Q: The target is TsaB, a bacterial protein, and a 76-residue minibinder is the starting point. What does this protein do?
Target sequence: MYLVIDTSTRHGAVGLWRDGALAQRLTWASPHNHTSELMPAVEAVLESAGAAPSDIRGIAVAHGPGGFSALRAGLGVAKGLAFALSVPAVGVSTLEATAYPHRDAGYPVCAVIEAGRELVAWARFASTDGGWARRKPDRVTPLDRLLAAAGRHTLFCGEGAVVHADALREAMGRRAHFAADDAPADRLAGVAELGARLLDRGEGTSPGDVQPHYGRPPTITRAKPPKAPRKGPGARTRQER
Starting binder: DEVLKEFIEPLKSFRRFVSGTGNPEALEFIDTLIKYAEKGNFPDVKKKLIKSGNHKHPFPKEFVEFFMELFEFLRQ

Co-folded model of the target and the binder:
Amino acid sequence: MYLVIDTSTRHGAVGLWRDGALAQRLTWASPHNHTSELMPAVEAVLESAGAAPSDIRGIAVAHGPGGFSALRAGLGVAKGLAFALSVPAVGVSTLEATAYPHRDAGYPVCAVIEAGRELVAWARFASTDGGWARRKPDRVTPLDRLLAAAGRHTLFCGEGAVVHADALREAMGRRAHFAADDAPADRLAGVAELGARLLDRGEGTSPGDVQPHYGRPPTITRAKPPKAPRKGPGARTRQER
Amino acid sequence: DEVLKEFIEPLKSFRRFVSGTGNPEALEFIDTLIKYAEKGNFPDVKKKLIKSGNHKHPFPKEFVEFFMELFEFLRQ
Repeated sequence: MYLVIDTSTRHGAVGLWRDGALAQRLTWASPHNHTSELMPAVEAVLESAGAAPSDIRGIAVAHGPGGFSALRAGLGVAKGLAFALSVPAVGVSTLEATAYPHRDAGYPVCAVIEAGRELVAWARFASTDGGWARRKPDRVTPLDRLLAAAGRHTLFCGEGAVVHADALREAMGRRAHFAADDAPADRLAGVAELGARLLDRGEGTSPGDVQPHYGRPPTITRAKPPKAPRKGPGARTRQER
Repeated sequence: DEVLKEFIEPLKSFRRFVSGTGNPEALEFIDTLIKYAEKGNFPDVKKKLIKSGNHKHPFPKEFVEFFMELFEFLRQ
């Protein structure tokens, strides 16, 4: 049985992965970066399942991108519990977990979440002959960079897709498709399924090796990050990294 | 007082969580933090958290930082 945690945004969630399914789940919205909600929610899902902490054999956690303090709460609890229970932990990309439930949509999938300071975190995924894959690295940009990357029929998902739906429709017309927004519950299922696969393969690490992907560059005094790439067929086309 | 409850309750949740499958060192560390926090001994709570973040207890950095931020927020 695995414990699953997602606090990537103000919408937090925990659940238990058992027998190839997400057996228990609890979601909430937090105004204070999950500090008072997360541990009670972990206890509640175990109580609802009639399970003990010793039944946990691994922990999967969304590790970003996302809100800085919100991610830290989830990572801190996940890594602290994994350490105390002597079980492996894995980090799962927030954007991949958001997109994964929609992998059979028949279009490339773009996960979009709010990343604070009027930024969006986003990434594109597709099914190919080689299976489900990320097409480009995660991006954290102003909205207009996502709009400029618009080109082909795409299913948009995540809280940012809901918030920015009108702008996406204006930029792409009929090429923009939208998932129904169950994002807190759908993302947790993505963290669970992707995380369980990693844990089942023995790819869990000691808690200290799970690293956050905050996704946002420093906002003060920092020189421009050199890896803000612009690539694809044309150097400044819709394709971003 | 009331502020300390918000710091102590997450620690007590961790303590309950690990008591059955126990890492004795983790349990002792958490019990020490709870003890100092319940007595209102803020200097010792902060000292214990800083010491943990720097060396011998292998608590992950993010775990220590989470409680450090919560502790400093509650003290103002």

A: TsaB is a partner subunit in the bacterial machinery that makes the threonylcarbamoyl modification on certain tRNAs.

Q: What does the site look like?

A: It is mostly two stretches of helix, Met39 to Leu46 and Arg72 to Leu85, with Thr35 and other loop residues nearby. Much of it is greasy, but Glu43, Arg72 and Lys79 add charge. The binder meets it with helix 1, helix 4 and the loop before helix 4. All structures and binding effects discussed here are computed, not measured; they are plausible but remain predictions. A candidate replaces the working design only if it is predicted to bind better.

Q: The first candidate combines p.Thr21Ala, in the loop after helix 1, with p.Glu62Tyr, early in helix 4. How does it fare?

A: It is predicted to be neutral, so the working design stays. Thr21 packs on the target's Ser54 and Leu85, and Ala21 keeps only faint contact there. Glu62 forms a salt bridge with Lys79; Tyr62 gives up that charge pairing but still packs on Lys79 and adds Phe83, Pro207 and Gly208. The new packing may offset the lost bridge.

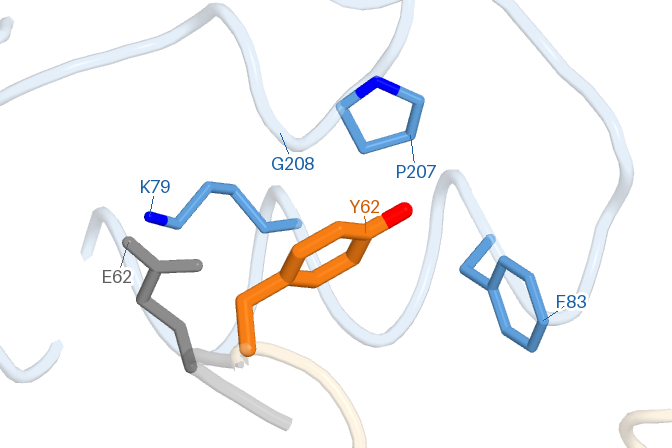
Binder change p.Glu62Tyr, with the old side chain in gray, the new one in orange and target residues Lys79, Phe83, Pro207 and Gly208 in blue. Dashes in these pictures mark polar contacts in a single prediction; the description keeps to bonds found in a majority of the models.

Q: Next come p.Phe63Asn and p.Glu69Arg, both in helix 4. What do they do?

A: Together they are predicted to be highly damaging, and the candidate is dropped. In the working design, Phe63 packs on Gly76 and Gly80, while Glu69 pairs with Arg72. The new complex is not modelled with confidence, so its contacts cannot be read. One likely factor is that Arg69 would put positive charge near the target's own arginine, though the pair cannot be separated.

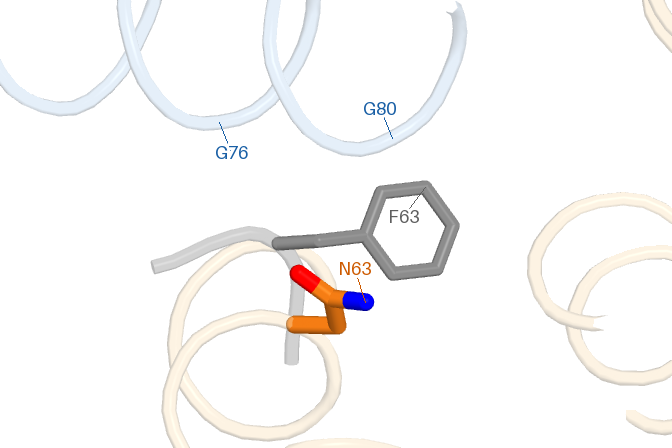
Binder change p.Phe63Asn, shown with target residues Gly76 and Gly80.

Q: What about p.Ser13Ile in helix 1, alongside p.Glu69Asp in helix 4?

A: This candidate is predicted to strengthen binding, and it becomes the working design. Ser13 packs on Met39 and hydrogen-bonds to Glu43; Ile13 gives up that bond but packs on Met39, Pro40 and Glu43. Asp69 keeps the salt bridge with Arg72. The gain plausibly reflects more greasy surface at position 13, although the changes are not tested apart and the whole pose shifts.

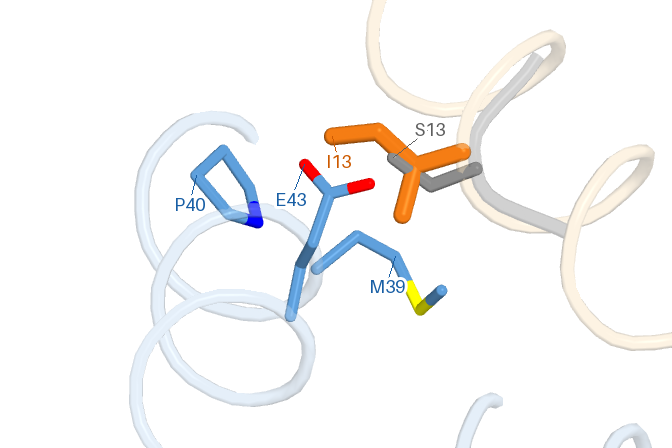
Binder change p.Ser13Ile, shown with target residues Met39, Pro40 and Glu43.

Q: Now p.Arg16Glu in helix 1 and p.Phe63Lys in helix 4. Does the working design tolerate them?

A: No, binding is predicted to weaken greatly, and the working design stands. Arg16 forms a salt bridge with the target's Glu43, and Phe63 packs on Gly80. With no reliable model of the new complex, the replacements' contacts are unknown. Glu16 would probably be repelled by Glu43, but the share due to Lys63 is unclear.

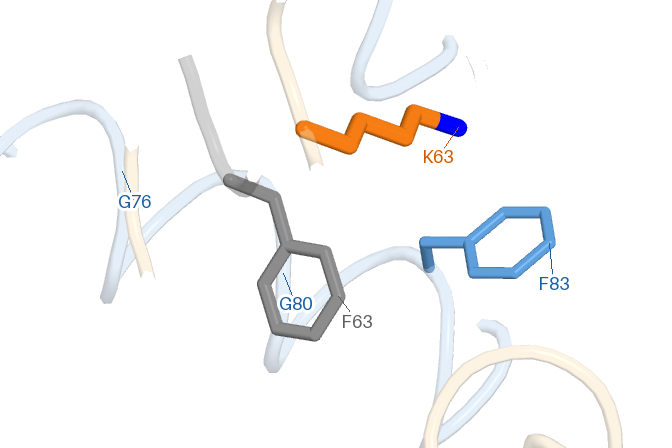
Binder change p.Phe63Lys, shown with target residues Gly76, Gly80 and Phe83.

Q: The next candidate carries p.Lys46Arg in helix 3 and p.Glu72Lys in helix 4. Any effect?

A: It is predicted to be tolerated, with no real change in binding, and is not carried forward. Neither position has a steady target contact before or after. That probably explains the flat result, even though Glu72Lys reverses a charge.

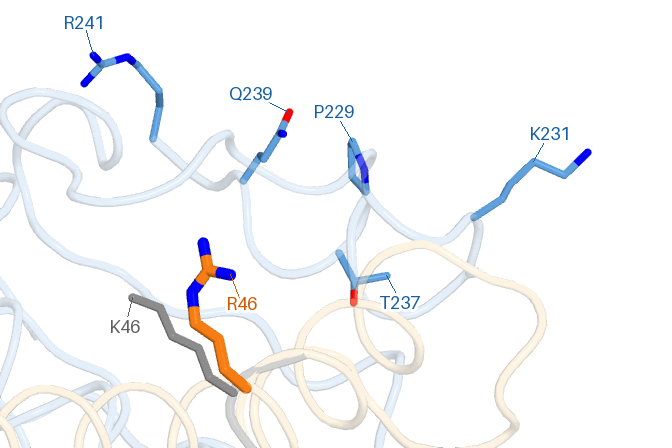
Binder change p.Lys46Arg, shown with target residues Pro229, Lys231, Thr237, Gln239 and Arg241.

Q: And p.Phe66Tyr with p.Glu72Asp, both in helix 4?

A: Their predicted effect is neutral, so the working design is kept. Phe66 packs on Thr35, Ala73 and Val77. Tyr66 keeps those contacts, adds Met39, and its side chain hydrogen-bonds to the backbone of Thr35. Position 72 still touches nothing steadily. Tyr is aromatic like Phe, which may be why it fits, but the extra bond brings no predicted gain.

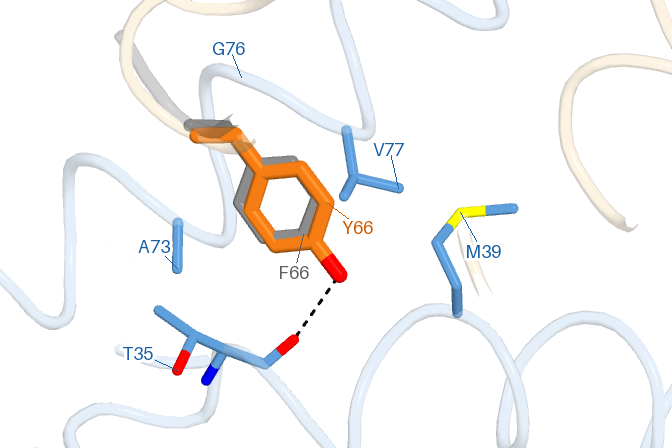
Binder change p.Phe66Tyr, shown with target residues Thr35, Met39, Ala73, Gly76 and Val77.

Q: Here p.Arg16Glu returns, this time with p.Phe59His in the loop before helix 4. What is the outcome?

A: The candidate is predicted to diminish binding and is set aside. Glu16 has no steady target contact where Arg16 had its bridge to Glu43. His59 still packs on Phe83, as Phe59 does. Losing the opposite charge at position 16 is a reasonable explanation, but the pose also shifts, and contacts from Glu65 to Arg72 and from Phe66 to Thr35 disappear.

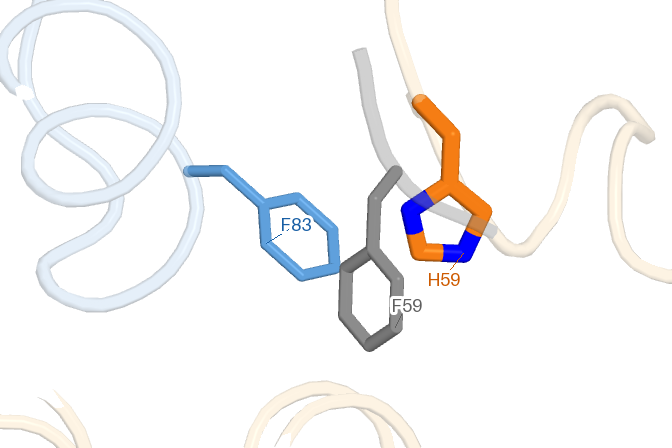
Binder change p.Phe59His, shown with target residue Phe83.

Q: How about p.Phe14His in helix 1 and p.Glu62Asp in helix 4?

A: That pair is predicted to be deleterious, and the working design remains. Phe14 packs on Met39, Gly80, Leu81 and Ala84; His14 keeps all but Ala84. Asp62 retains the salt bridge with Lys79 but loses the packing on Leu75. A more polar ring probably suits this greasy patch less well, though the shorter acid may contribute.

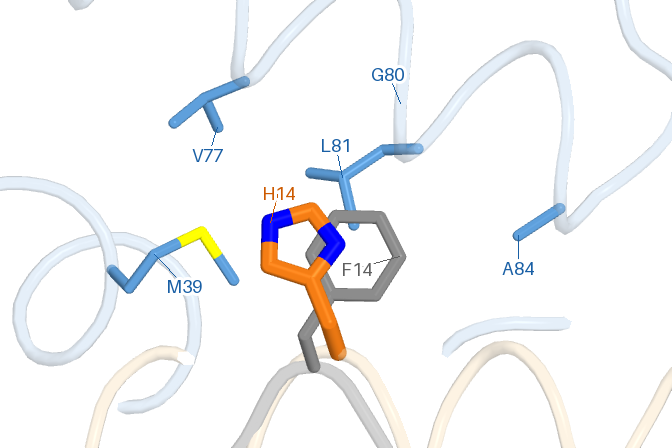
Binder change p.Phe14His, shown with target residues Met39, Val77, Gly80, Leu81 and Ala84.

Q: Near the end of helix 4, p.Phe73Asp joins p.Arg75Leu. Does that matter?

A: Apparently not: the candidate is predicted to be neutral, and it is not adopted. Phe73 packs on His32, whereas Asp73 only grazes Thr35. Position 75 has no steady contact either way. The aromatic contact with His32 may therefore contribute little.

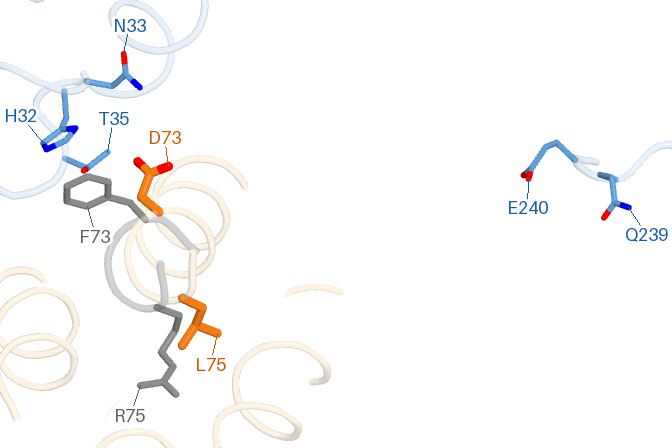
Binder changes p.Phe73Asp and p.Arg75Leu, shown with target residues His32, Asn33, Thr35, Gln239 and Glu240.

Q: What if two greasy helix 4 residues turn polar, with p.Phe66Gln and p.Leu70Asn?

A: Surprisingly, the pair is predicted to be tolerated, leaving binding about level and the working design in place. Phe66 packs on Thr35, Ala73 and Val77, while Gln66 makes only faint contacts. Asn70 still packs on Thr35, as Leu70 does, and adds a hydrogen bond to it. That bond may compensate in part, but the contacts do not fully explain the result.

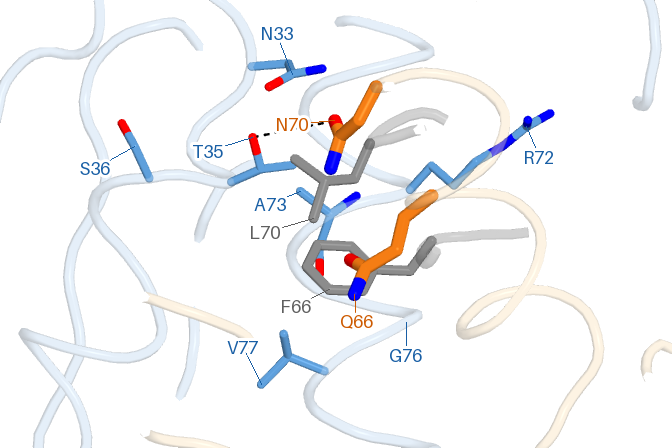
Binder changes p.Phe66Gln and p.Leu70Asn, shown with target residues Asn33, Thr35, Ser36, Arg72, Ala73, Gly76 and Val77.

Q: The next candidate has p.Glu65Arg and p.Leu70Met, again in helix 4. What follows?

A: Binding is predicted to stay about the same, so nothing is carried forward. Glu65 packs on Arg72 and forms a salt bridge with it; Arg65 instead places like charge close by. Met70 keeps Leu70's packing on Thr35. The expected charge penalty does not show, and the contacts do not say why.

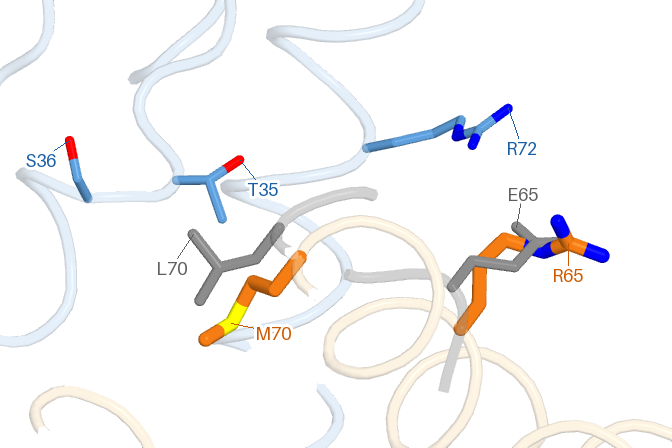
Binder changes p.Glu65Arg and p.Leu70Met, shown with target residues Thr35, Ser36 and Arg72.

Q: Consider p.Phe14Met in helix 1, p.Gly22Ser in the following loop and p.Gln76Leu at the chain's end. What do they do?

A: All three together are predicted to be neutral, and the working design holds. Met14 packs on Met39, Gly80 and Leu81 but loses Phe14's contact with Ala84. Positions 22 and 76 have no steady contacts. Met is greasy like Phe, which probably lets it serve in the same patch.

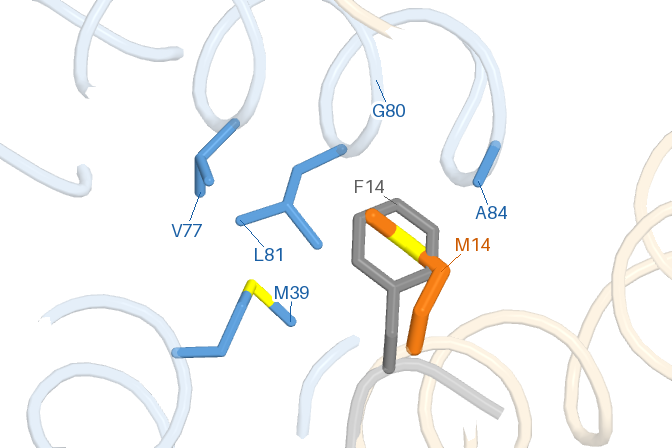
Binder change p.Phe14Met, shown with target residues Met39, Val77, Gly80, Leu81 and Ala84.

Q: Helix 1 then takes p.Glu9Arg, while helix 4 takes p.Phe71Leu. How does binding respond?

A: The candidate is predicted to be advantageous and becomes the working design. Glu9 sits close to the target's Glu43, like charge near like. Arg9 packs on Pro40 and forms a salt bridge with Glu43. Position 71 has no steady contact before or after, so the charge reversal is the likelier source of the gain, though the two are not isolated.

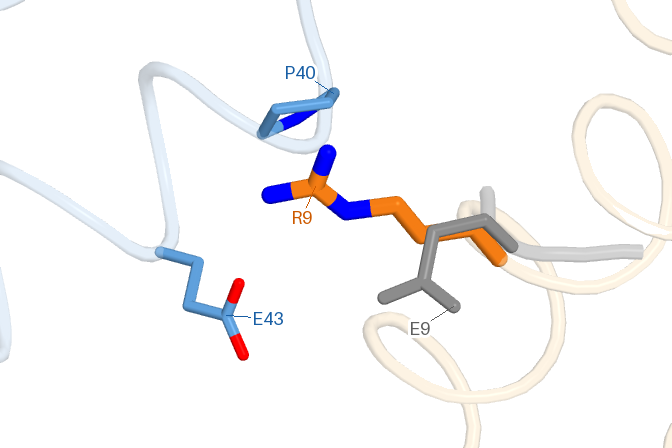
Binder change p.Glu9Arg, shown with target residues Pro40 and Glu43.

Q: From there, p.Pro60Ser in the loop is combined with p.Phe66Ser and p.Phe73Ile in helix 4. Is that acceptable?

A: It is predicted to be severely deleterious, and the candidate is rejected. Pro60 packs on Lys79 and Phe83, but Ser60 barely reaches Phe83. Phe66 packs on Thr35, Met39, Ala73 and Val77, while Ser66 only brushes Gly76 and Lys79. Ile73 trades His32 for Ser69. Losing greasy bulk is a probable cause, but the three changes cannot be ranked, and the pose shifts too.

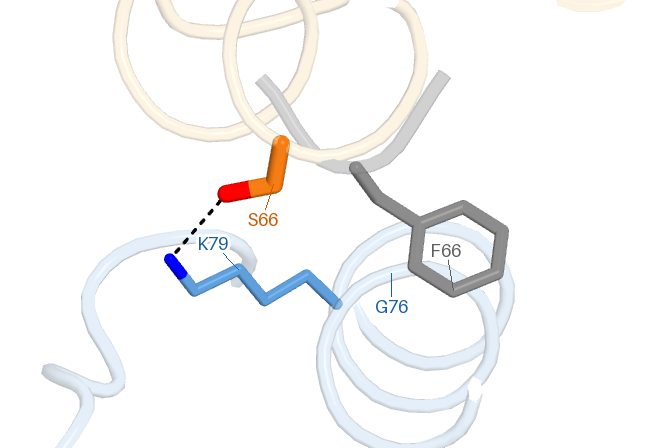
Binder change p.Phe66Ser, shown with target residues Gly76 and Lys79.

Q: Would p.Phe66Leu and p.Asp69Ala, both in helix 4, do any better?

A: Compared with the working design, they are predicted to weaken binding, so it stays. Leu66 keeps Thr35 and Ala73 and gains Gly76, but loses Met39 and Val77. Ala69 barely touches Arg72, where Asp69 forms a salt bridge. The missing negative charge may matter most, but Leu66 could share the blame.

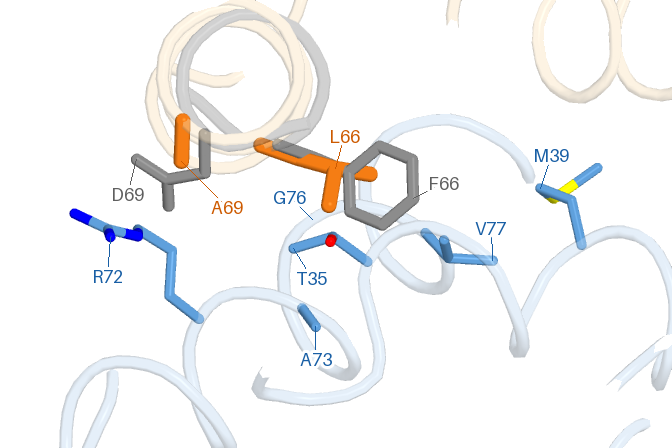
Binder changes p.Phe66Leu and p.Asp69Ala, shown with target residues Thr35, Met39, Arg72, Ala73, Gly76 and Val77.

Q: Position 13 changes again, with p.Ile13Phe in helix 1 and p.Thr21Val in the loop after it. Is the larger ring useful?

A: Not in this pairing, which is predicted to be damaging and is not kept. Phe13 packs on Met39 and Glu43 but loses Ile13's contact with Pro40. Val21 keeps Leu85 but loses Ala84, including the hydrogen bond from Thr21's side chain to its backbone. The bigger aromatic may fit less well here, but the two effects cannot be separated.

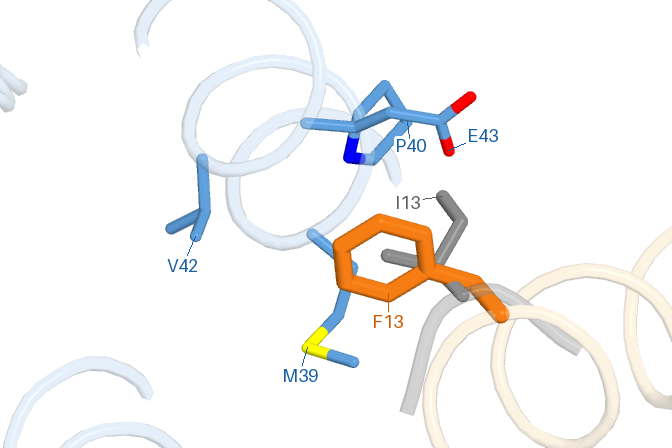
Binder change p.Ile13Phe, shown with target residues Met39, Pro40, Val42 and Glu43.

Q: What happens with p.Pro58Phe in the loop and p.Glu62Ala in helix 4?

A: The two are predicted to diminish binding, and the working design is retained. Pro58 packs on Phe83, which Phe58 barely touches. Glu62 packs on Lys79 and pairs with its charge; Ala62 only skims Gly76 and Lys79. Ala offers neither charge nor bulk to Lys79, a plausible reason for the loss, with Phe58 a possible contributor.

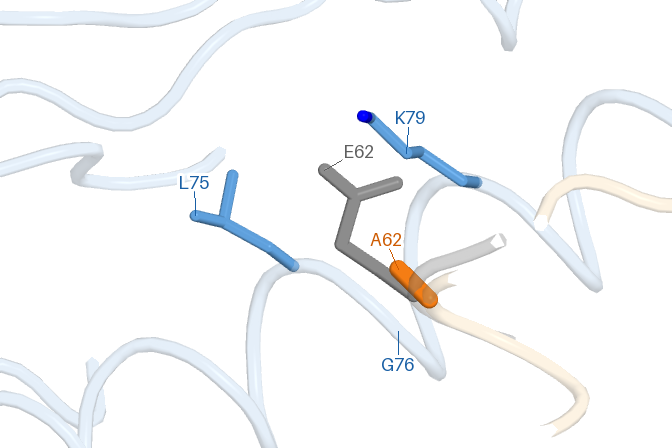
Binder change p.Glu62Ala, shown with target residues Leu75, Gly76 and Lys79.

Q: Now p.Phe17Leu in helix 1, p.Asn23Asp in the loop and p.Met68Tyr in helix 4. Do they help?

A: Yes, this candidate is predicted to boost binding and becomes the working design. Phe17 packs on Val42, Leu46, Pro53, Leu81 and Leu85; Leu17 keeps only Pro53 and Leu81. Asp23 barely touches Phe83, as Asn23 does, and position 68 has no steady contact. As the pose shifts, Val18 gains Ala84 and Leu85 and Glu62 gains Leu75, but Arg9 loses its bridge to Glu43. The smaller Leu17 may allow this resettling, yet the contacts do not clearly explain the gain.

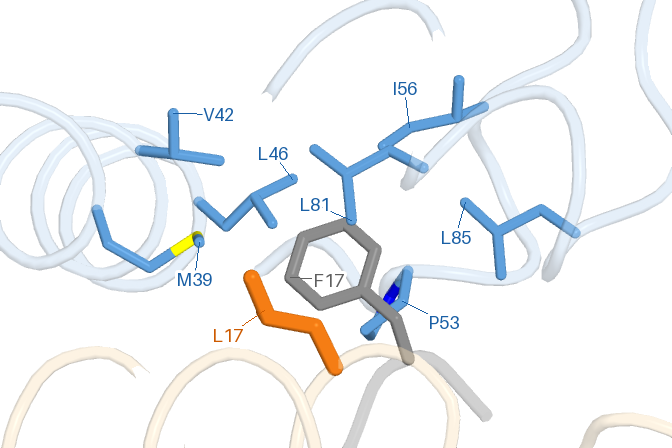
Binder change p.Phe17Leu, shown with target residues Met39, Val42, Leu46, Pro53, Ile56, Leu81 and Leu85.

Q: Which design stands at the end, and how does it compare with the start?

A: The last working design is the overall best, and it is predicted to bind far better than the starting one. It carries p.Glu9Arg, p.Ser13Ile, p.Phe17Leu, p.Asn23Asp, p.Met68Tyr, p.Glu69Asp and p.Phe71Leu.
Final binder: DEVLKEFIRPLKIFRRLVSGTGDPEALEFIDTLIKYAEKGNFPDVKKKLIKSGNHKHPFPKEFVEFFYDLLEFLRQ

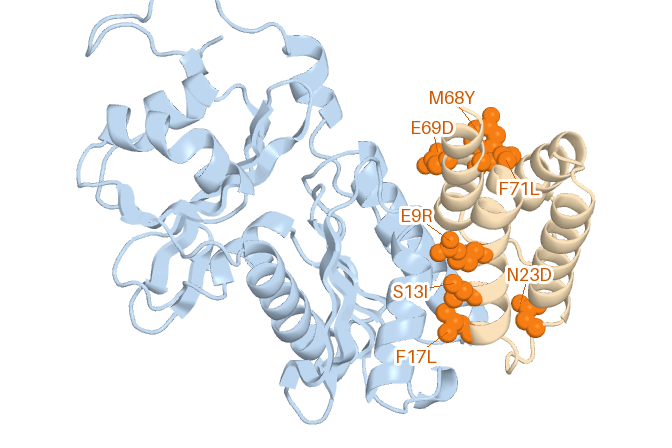
The whole final complex, with the target in pale blue, the binder in pale orange and the side chains that differ from the start as orange spheres.

Q: So what does this target want from a binder?

A: The predictions favor a greasy helix 1 face against Met39, Pro40, Gly80 and Leu81: Ile at 13, Phe or Met at 14 and Leu at 17. They favor Arg at 16, facing Glu43; both candidates with Glu there lose. Arg at 9 also looks better than Glu, although its salt bridge is absent from the final model.

In helix 4, Phe63 is best left alone, since both candidates that make it polar fail badly. Position 69 favors an acid facing Arg72. Position 62 favors Glu, which pairs with Lys79, though Tyr is tolerated. Position 66 suits Phe or Tyr; Ser and Leu appear only in losing combinations, yet Gln passes beside Asn70. Around Phe83, keeping Pro58, Phe59 and Pro60 is the cautious choice, as changes there are never tested alone.

The things to avoid are negative charge near Glu43, loss of the acid near Arg72, and polar residues at 63. Like charge is not always costly, since Arg65 is tolerated near Arg72. Positions without steady contacts, such as 46 and 72, seem free to vary. Most changes are tested together, so these are leanings, not rules.